Engineer: The target is the bacterial nitrogen regulatory protein P-II: MKEIKAIIQPFMLSKVVNALKEIPDMPGVTVSEVKGFGRGRAENVAESSDSMTEWGVTFVLKVKLEVVIADTMVDQVIETIQKHAHTGNIGDGKIFVYDVNHIIKIRTNESDEMAL

The starting nanobody, numbered sequentially along its chain, is: EVQLVESGGGLVQPGGSLRLSCAASRFNIKNYWLYWVRQAPGKGLEWVSEITHDGRYIKYPDSVKGRFTISRDNAKNTLYLQMNSLRPEDTAVYYCAAVPFGGLSTYINFDDIYRGQGTLVTVSS

Analyst: Every structure and effect on binding here is a computed prediction, not a measurement.

Engineer: What does I108T, in the binder's CDR3, do?

Analyst: Ile108 rests against the target's Val31 and makes a backbone hydrogen bond with its Val29. The predicted effect is negative, so the start remains the working design. The candidate has no reliable pose, but threonine is probably too small and polar to cover Val31 as well.

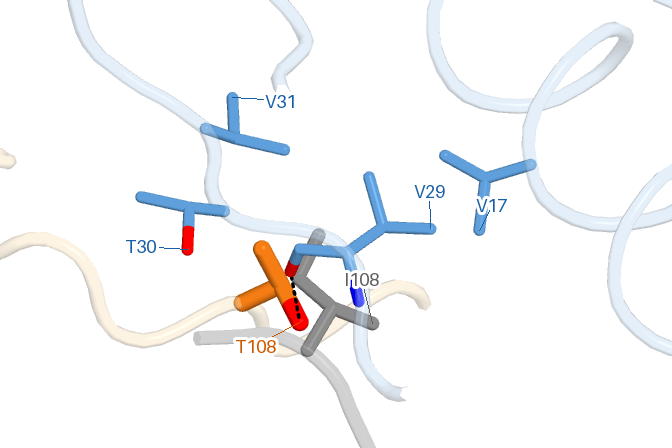
I108T near target Val29 and Val31, with the old side chain gray, the new one orange and target residues blue. Throughout, dashed lines are the polar contacts of just the one model drawn; the text follows the consensus of the predictions, so the two can differ.

Engineer: And Y35F, in CDR1?

Analyst: Tyr35 lies against Ser14 and Asn18 on a target helix, hydrogen bonding to the latter. Phenylalanine scores below the working design. Its placement is uncertain, but the mutation removes only the hydroxyl, which suggests that this group matters beside these polar residues.

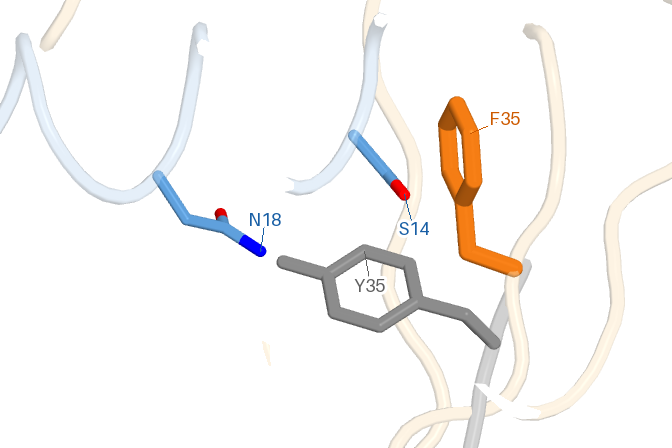
Y35F beside target Ser14 and Asn18.

Engineer: What happens with G103K in CDR3?

Analyst: Gly103 only grazes the target's Glu33. The predicted effect is negative, and no dependable complex emerges. A lysine near a glutamate might look attractive, but the loop may need glycine's small size or backbone freedom more than a charge pair.

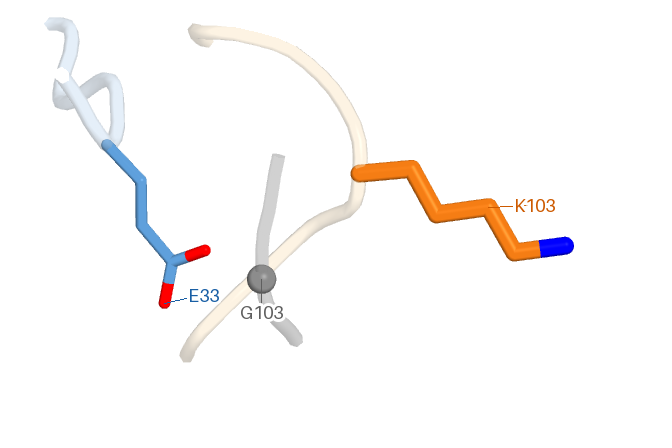
G103K laid onto the earlier design's pose, near target Glu33.

Engineer: How about S105T, further along that loop?

Analyst: Ser105 touches and hydrogen bonds to Ser32 on a target strand. This candidate scores above the start and becomes the working design. Thr105 keeps the hydrogen bond and adds no new contact. Its branched side chain favors an extended backbone, which may help CDR3 lie along the strand.

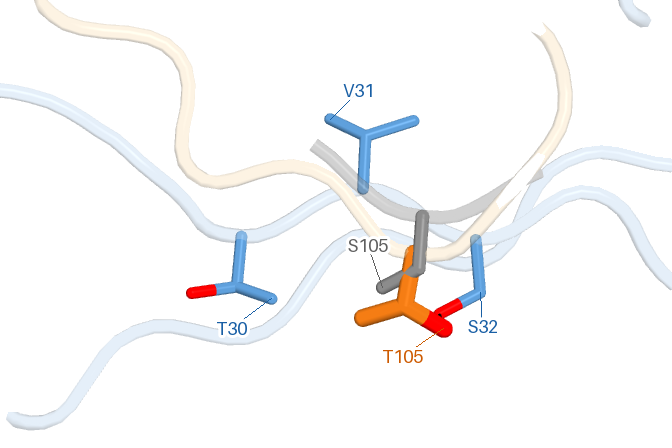
S105T with target Thr30, Val31 and Ser32.

Engineer: With Thr105 in place, what does Y35V do?

Analyst: In this design, binder Tyr35 contacts the target's Phe11 and Ser14 and hydrogen bonds to the backbone of its Pro10. Valine has a negative predicted effect and is not kept. The binding arrangement is unresolved, though valine plausibly lacks both the reach and the hydroxyl this position uses.

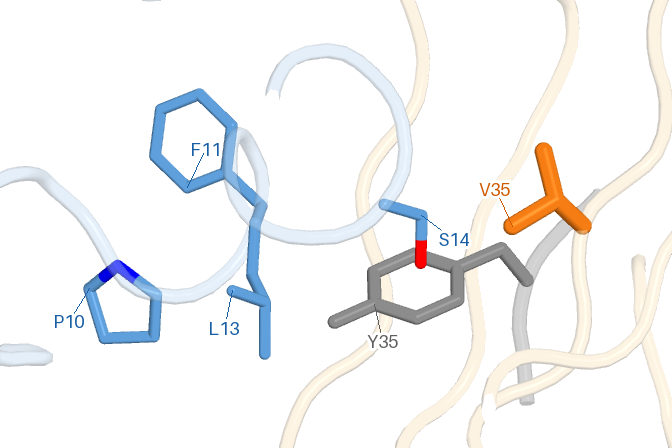
Y35V among target Pro10, Phe11, Leu13 and Ser14.

Engineer: Back in CDR3, what about G103F?

Analyst: Gly103 still just brushes target Glu33. The candidate scores far below the working design and cannot be placed with confidence. Since charged and aromatic replacements both fare worse, I infer that bulk or lost flexibility is the problem.

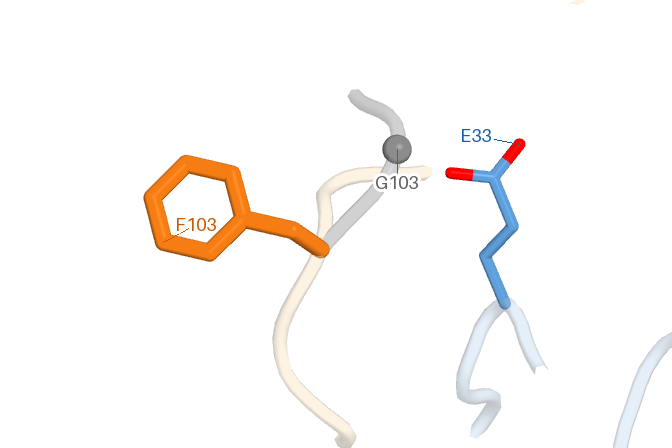
G103F superimposed on the earlier design's pose, beside target Glu33.

Engineer: What comes of V99L, near the beginning of CDR3?

Analyst: Val99 sits against Leu13, Ser14 and Val17 of the target helix. The predicted effect is positive, and Leu99 joins Thr105 in the working design. Leucine meets the same residues, perhaps filling the space between them more fully. Elsewhere, binder Glu50 gains a hydrogen bond to target Ser14 and binder Tyr57 reaches target Phe11, while binder Ile113 loses its backbone hydrogen bond to target Lys21.

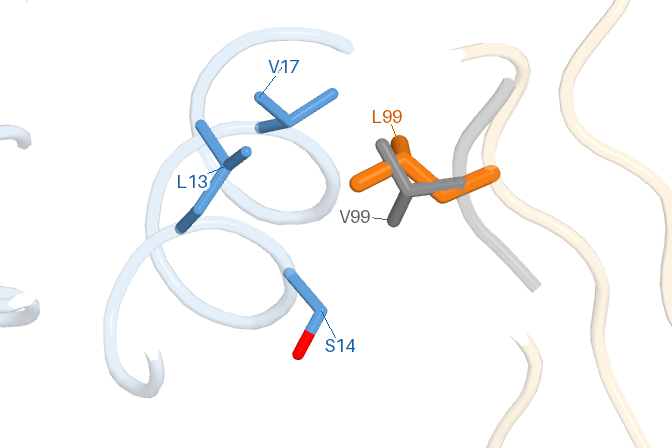
V99L against target Leu13, Ser14 and Val17.

Engineer: How does Y57S fare in CDR2?

Analyst: Tyr57 leans on the target's Phe11 and Leu61. With serine, the predicted effect is strongly negative. There is no trustworthy pose to inspect, but such a short polar side chain would probably leave those hydrophobic residues uncovered.

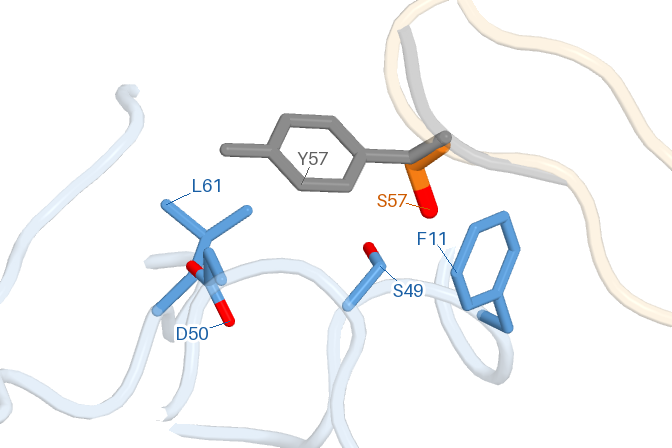
Y57S laid onto the earlier design's pose, with target Phe11, Ser49, Asp50 and Leu61.

Engineer: And L104P in CDR3?

Analyst: Leu104 makes only glancing contact with target Val31 at this stage. Proline scores above it and is carried forward. Pro104 forms a backbone hydrogen bond with target Glu33, as leucine did in the starting design. Proline has no amide hydrogen, so its carbonyl must be the acceptor, and its ring may hold the loop in a shape that favors this pairing.

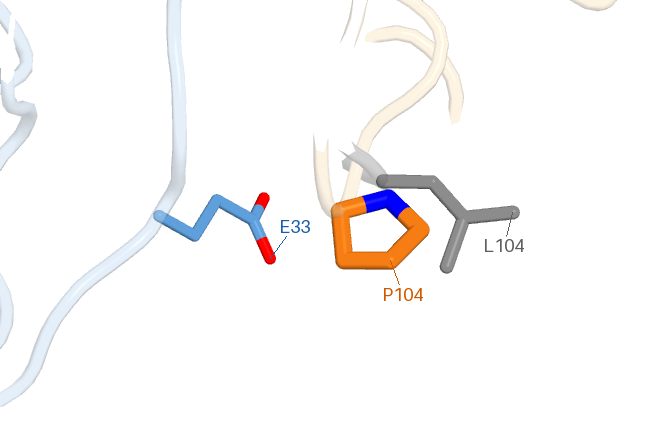
L104P next to target Glu33.

Engineer: What does T106L do in the same stretch?

Analyst: Thr106 pairs backbone to backbone with the target's Val31. Leucine scores far below the working design, with no credible pose. The contact alone does not explain this, since leucine has the same backbone groups. Threonine's preference for a strand conformation may be what counts.

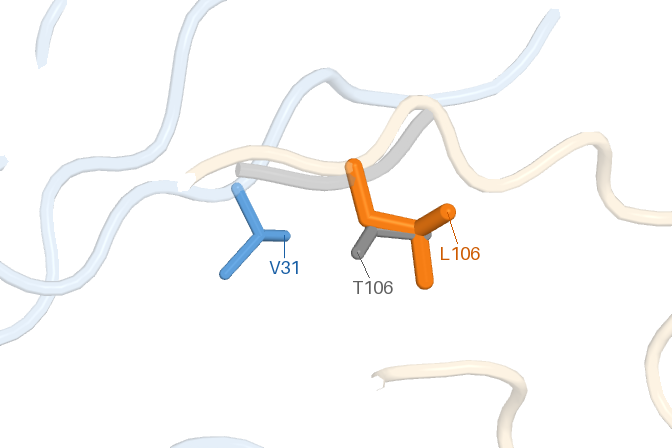
T106L beside target Val31.

Engineer: What if position 104 changes again, with P104M?

Analyst: Pro104 holds that backbone bond to target Glu33. The predicted effect is negative, so proline stays. Met104 loses the bond and only skims target Val31, much like the leucine that proline replaced, although binder Ile113 gains contact with target Val17. This fits the idea that rigidity helps more here than a long hydrophobic side chain.

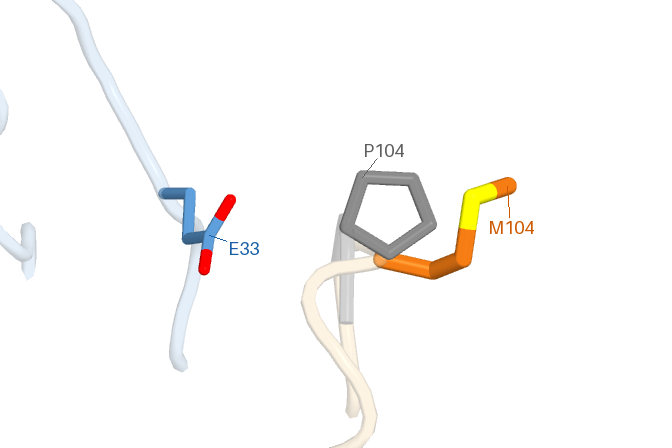
P104M near target Glu33.

Engineer: How does Y35V behave now that the binder also carries Leu99 and Pro104?

Analyst: Here Tyr35 touches target Ser14 and hydrogen bonds to target Asn18. The predicted effect is large and negative. Val35 hardly reaches Ser14 and makes no bond to Asn18, and the binder's framework Trp47 loses contact with target Lys15. Together with Y35F, this suggests the position needs a hydroxyl held out at tyrosine's length.

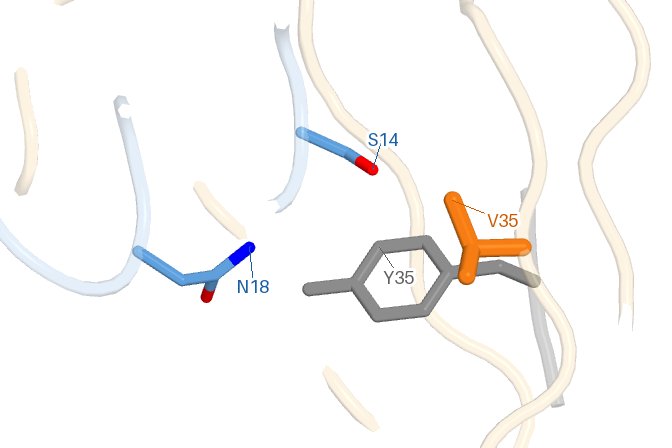
Y35V with target Ser14 and Asn18.

Engineer: What about T105Y in CDR3?

Analyst: Thr105 nestles against target Ser32 and hydrogen bonds to it. Tyrosine scores far below threonine. It lies on target Thr30 instead, without the Ser32 bond, and binder Tyr57 comes away from target Leu61. Serine and threonine both hold a hydroxyl close to the backbone, whereas tyrosine's probably sits too far out.

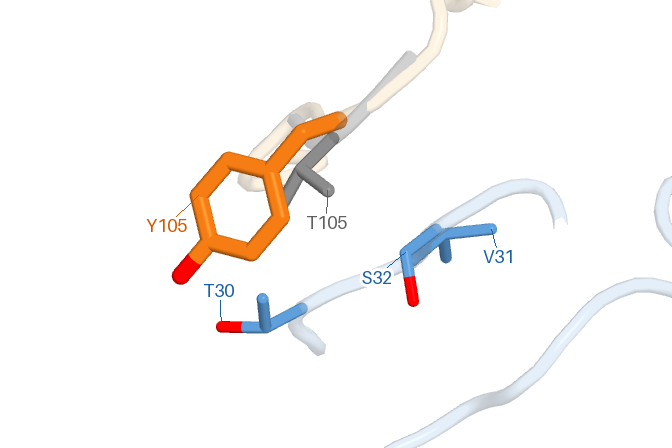
T105Y along target Thr30, Val31 and Ser32.

Engineer: And F110W, later in CDR3?

Analyst: Phe110 is tucked among the target's Val17, Leu20, Lys21, Met26, Pro27, Gly28 and Val29, with a backbone hydrogen bond to Pro27. The candidate scores below the working design. Trp110 keeps those neighbors but trades the Pro27 bond for one to the backbone of Met26.

Binder Arg56 gains a salt bridge with target Asp50, and binder Tyr57 and Ile108 pick up target Ser48 and Val17 respectively, while binder Thr105 loses its packing against target Ser32. The larger ring may shift the binder in a way the added contacts do not repay.

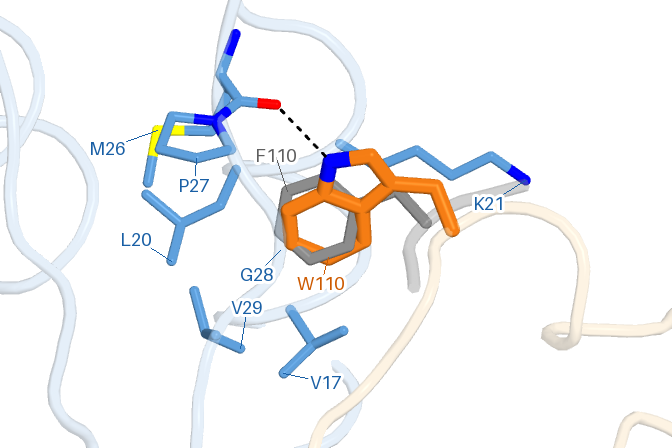
F110W among target Val17, Leu20, Lys21 and Met26 through Val29.

Engineer: What does H53Y do in CDR2?

Analyst: His53 has only marginal contact with target Glu33. The predicted effect is about neutral, and the working design keeps histidine. Tyr53 is just as peripheral, which probably explains the result, although binder Trp33 gains contact with target Phe11.

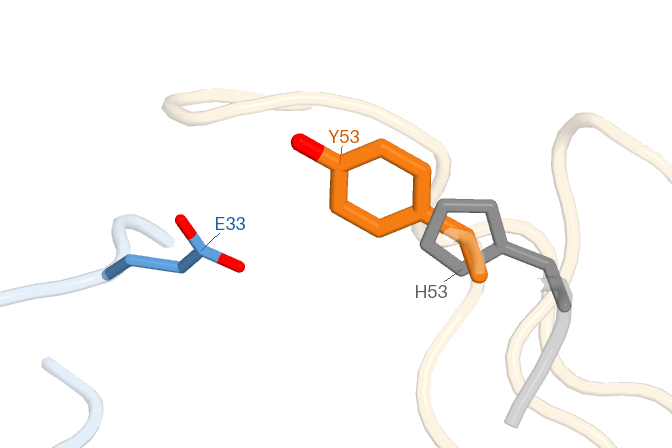
H53Y near target Glu33.

Engineer: How about Y107F in CDR3?

Analyst: Tyr107 covers the target's Gly28 and Val29 and hydrogen bonds to the Gly28 backbone. The candidate scores about level with the working design, so tyrosine stays. Phe107 keeps the packing without the bond, suggesting that the ring does most of the work here, whereas the same mutation at binder position 35 has a cost.

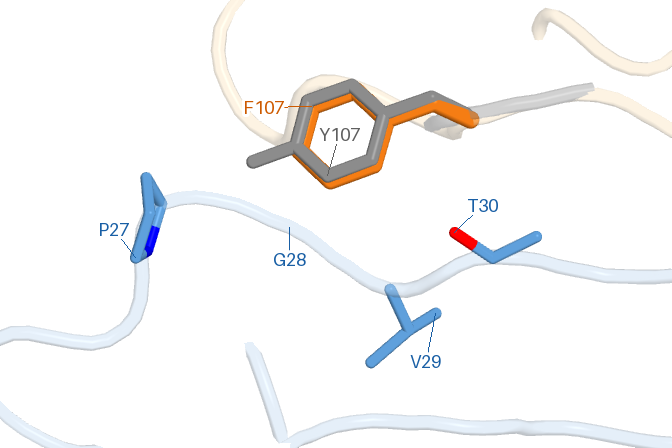
Y107F beside target Pro27, Gly28, Val29 and Thr30.

Engineer: And W33Y in CDR1?

Analyst: Trp33 spans the target's Pro10 and Leu13. The predicted effect is strongly negative. Tyr33 retains only Leu13, while binder Tyr57 takes up Pro10 and binder Glu50 gains packing on target Ser14 and a hydrogen bond to its backbone. The smaller ring probably cannot cover the patch as tryptophan does.

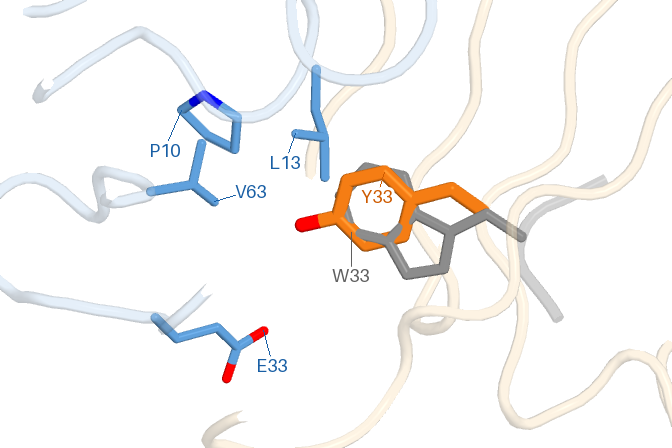
W33Y with target Pro10, Leu13, Glu33 and Val63.

Engineer: Which design comes out best overall?

Analyst: The one carrying S105T+V99L+L104P. It scores far above the start, and its predicted interface is moderately confident. Its sequence is: EVQLVESGGGLVQPGGSLRLSCAASRFNIKNYWLYWVRQAPGKGLEWVSEITHDGRYIKYPDSVKGRFTISRDNAKNTLYLQMNSLRPEDTAVYYCAALPFGGPTTYINFDDIYRGQGTLVTVSS

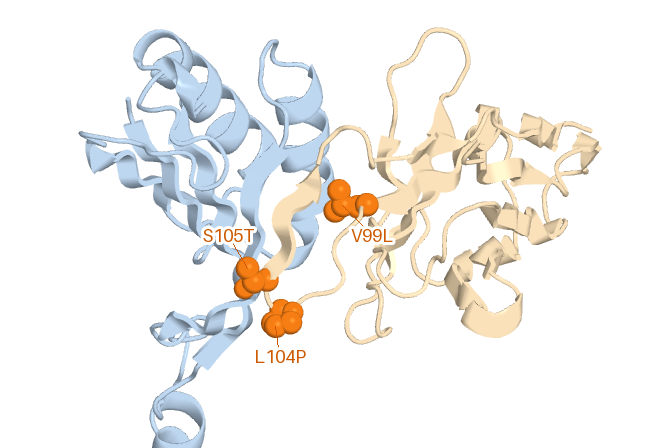
The whole final complex, with the target pale blue, the binder pale orange and the side chains that differ from the start as orange spheres.

Engineer: So what does this target want from a binder?

Analyst: The predictions favor a CDR3 that runs along the target's strand and adjoining loop, with binder Pro104, Thr106, Ile108 and Phe110 making backbone hydrogen bonds to target Glu33, Val31, Val29 and Pro27 respectively. In that stretch of the binder they prefer glycine at 103, rigid proline at 104, threonine at 105 and 106, and hydrophobic isoleucine at 108. Position 107 accepts tyrosine or phenylalanine, while 110 does better with phenylalanine than tryptophan.

Against the target helix, the predictions favor binder Trp33 for its broad ring, Tyr35 for its reach and hydroxyl, and Leu99 over the shorter valine. Binder Tyr57 supplies a ring beside target Leu61. The changes to avoid in the binder are bulky side chains at 103, 105 and 106, smaller ones at 33, 35 and 57, a small polar one at 108, and loss of the hydroxyl at 35.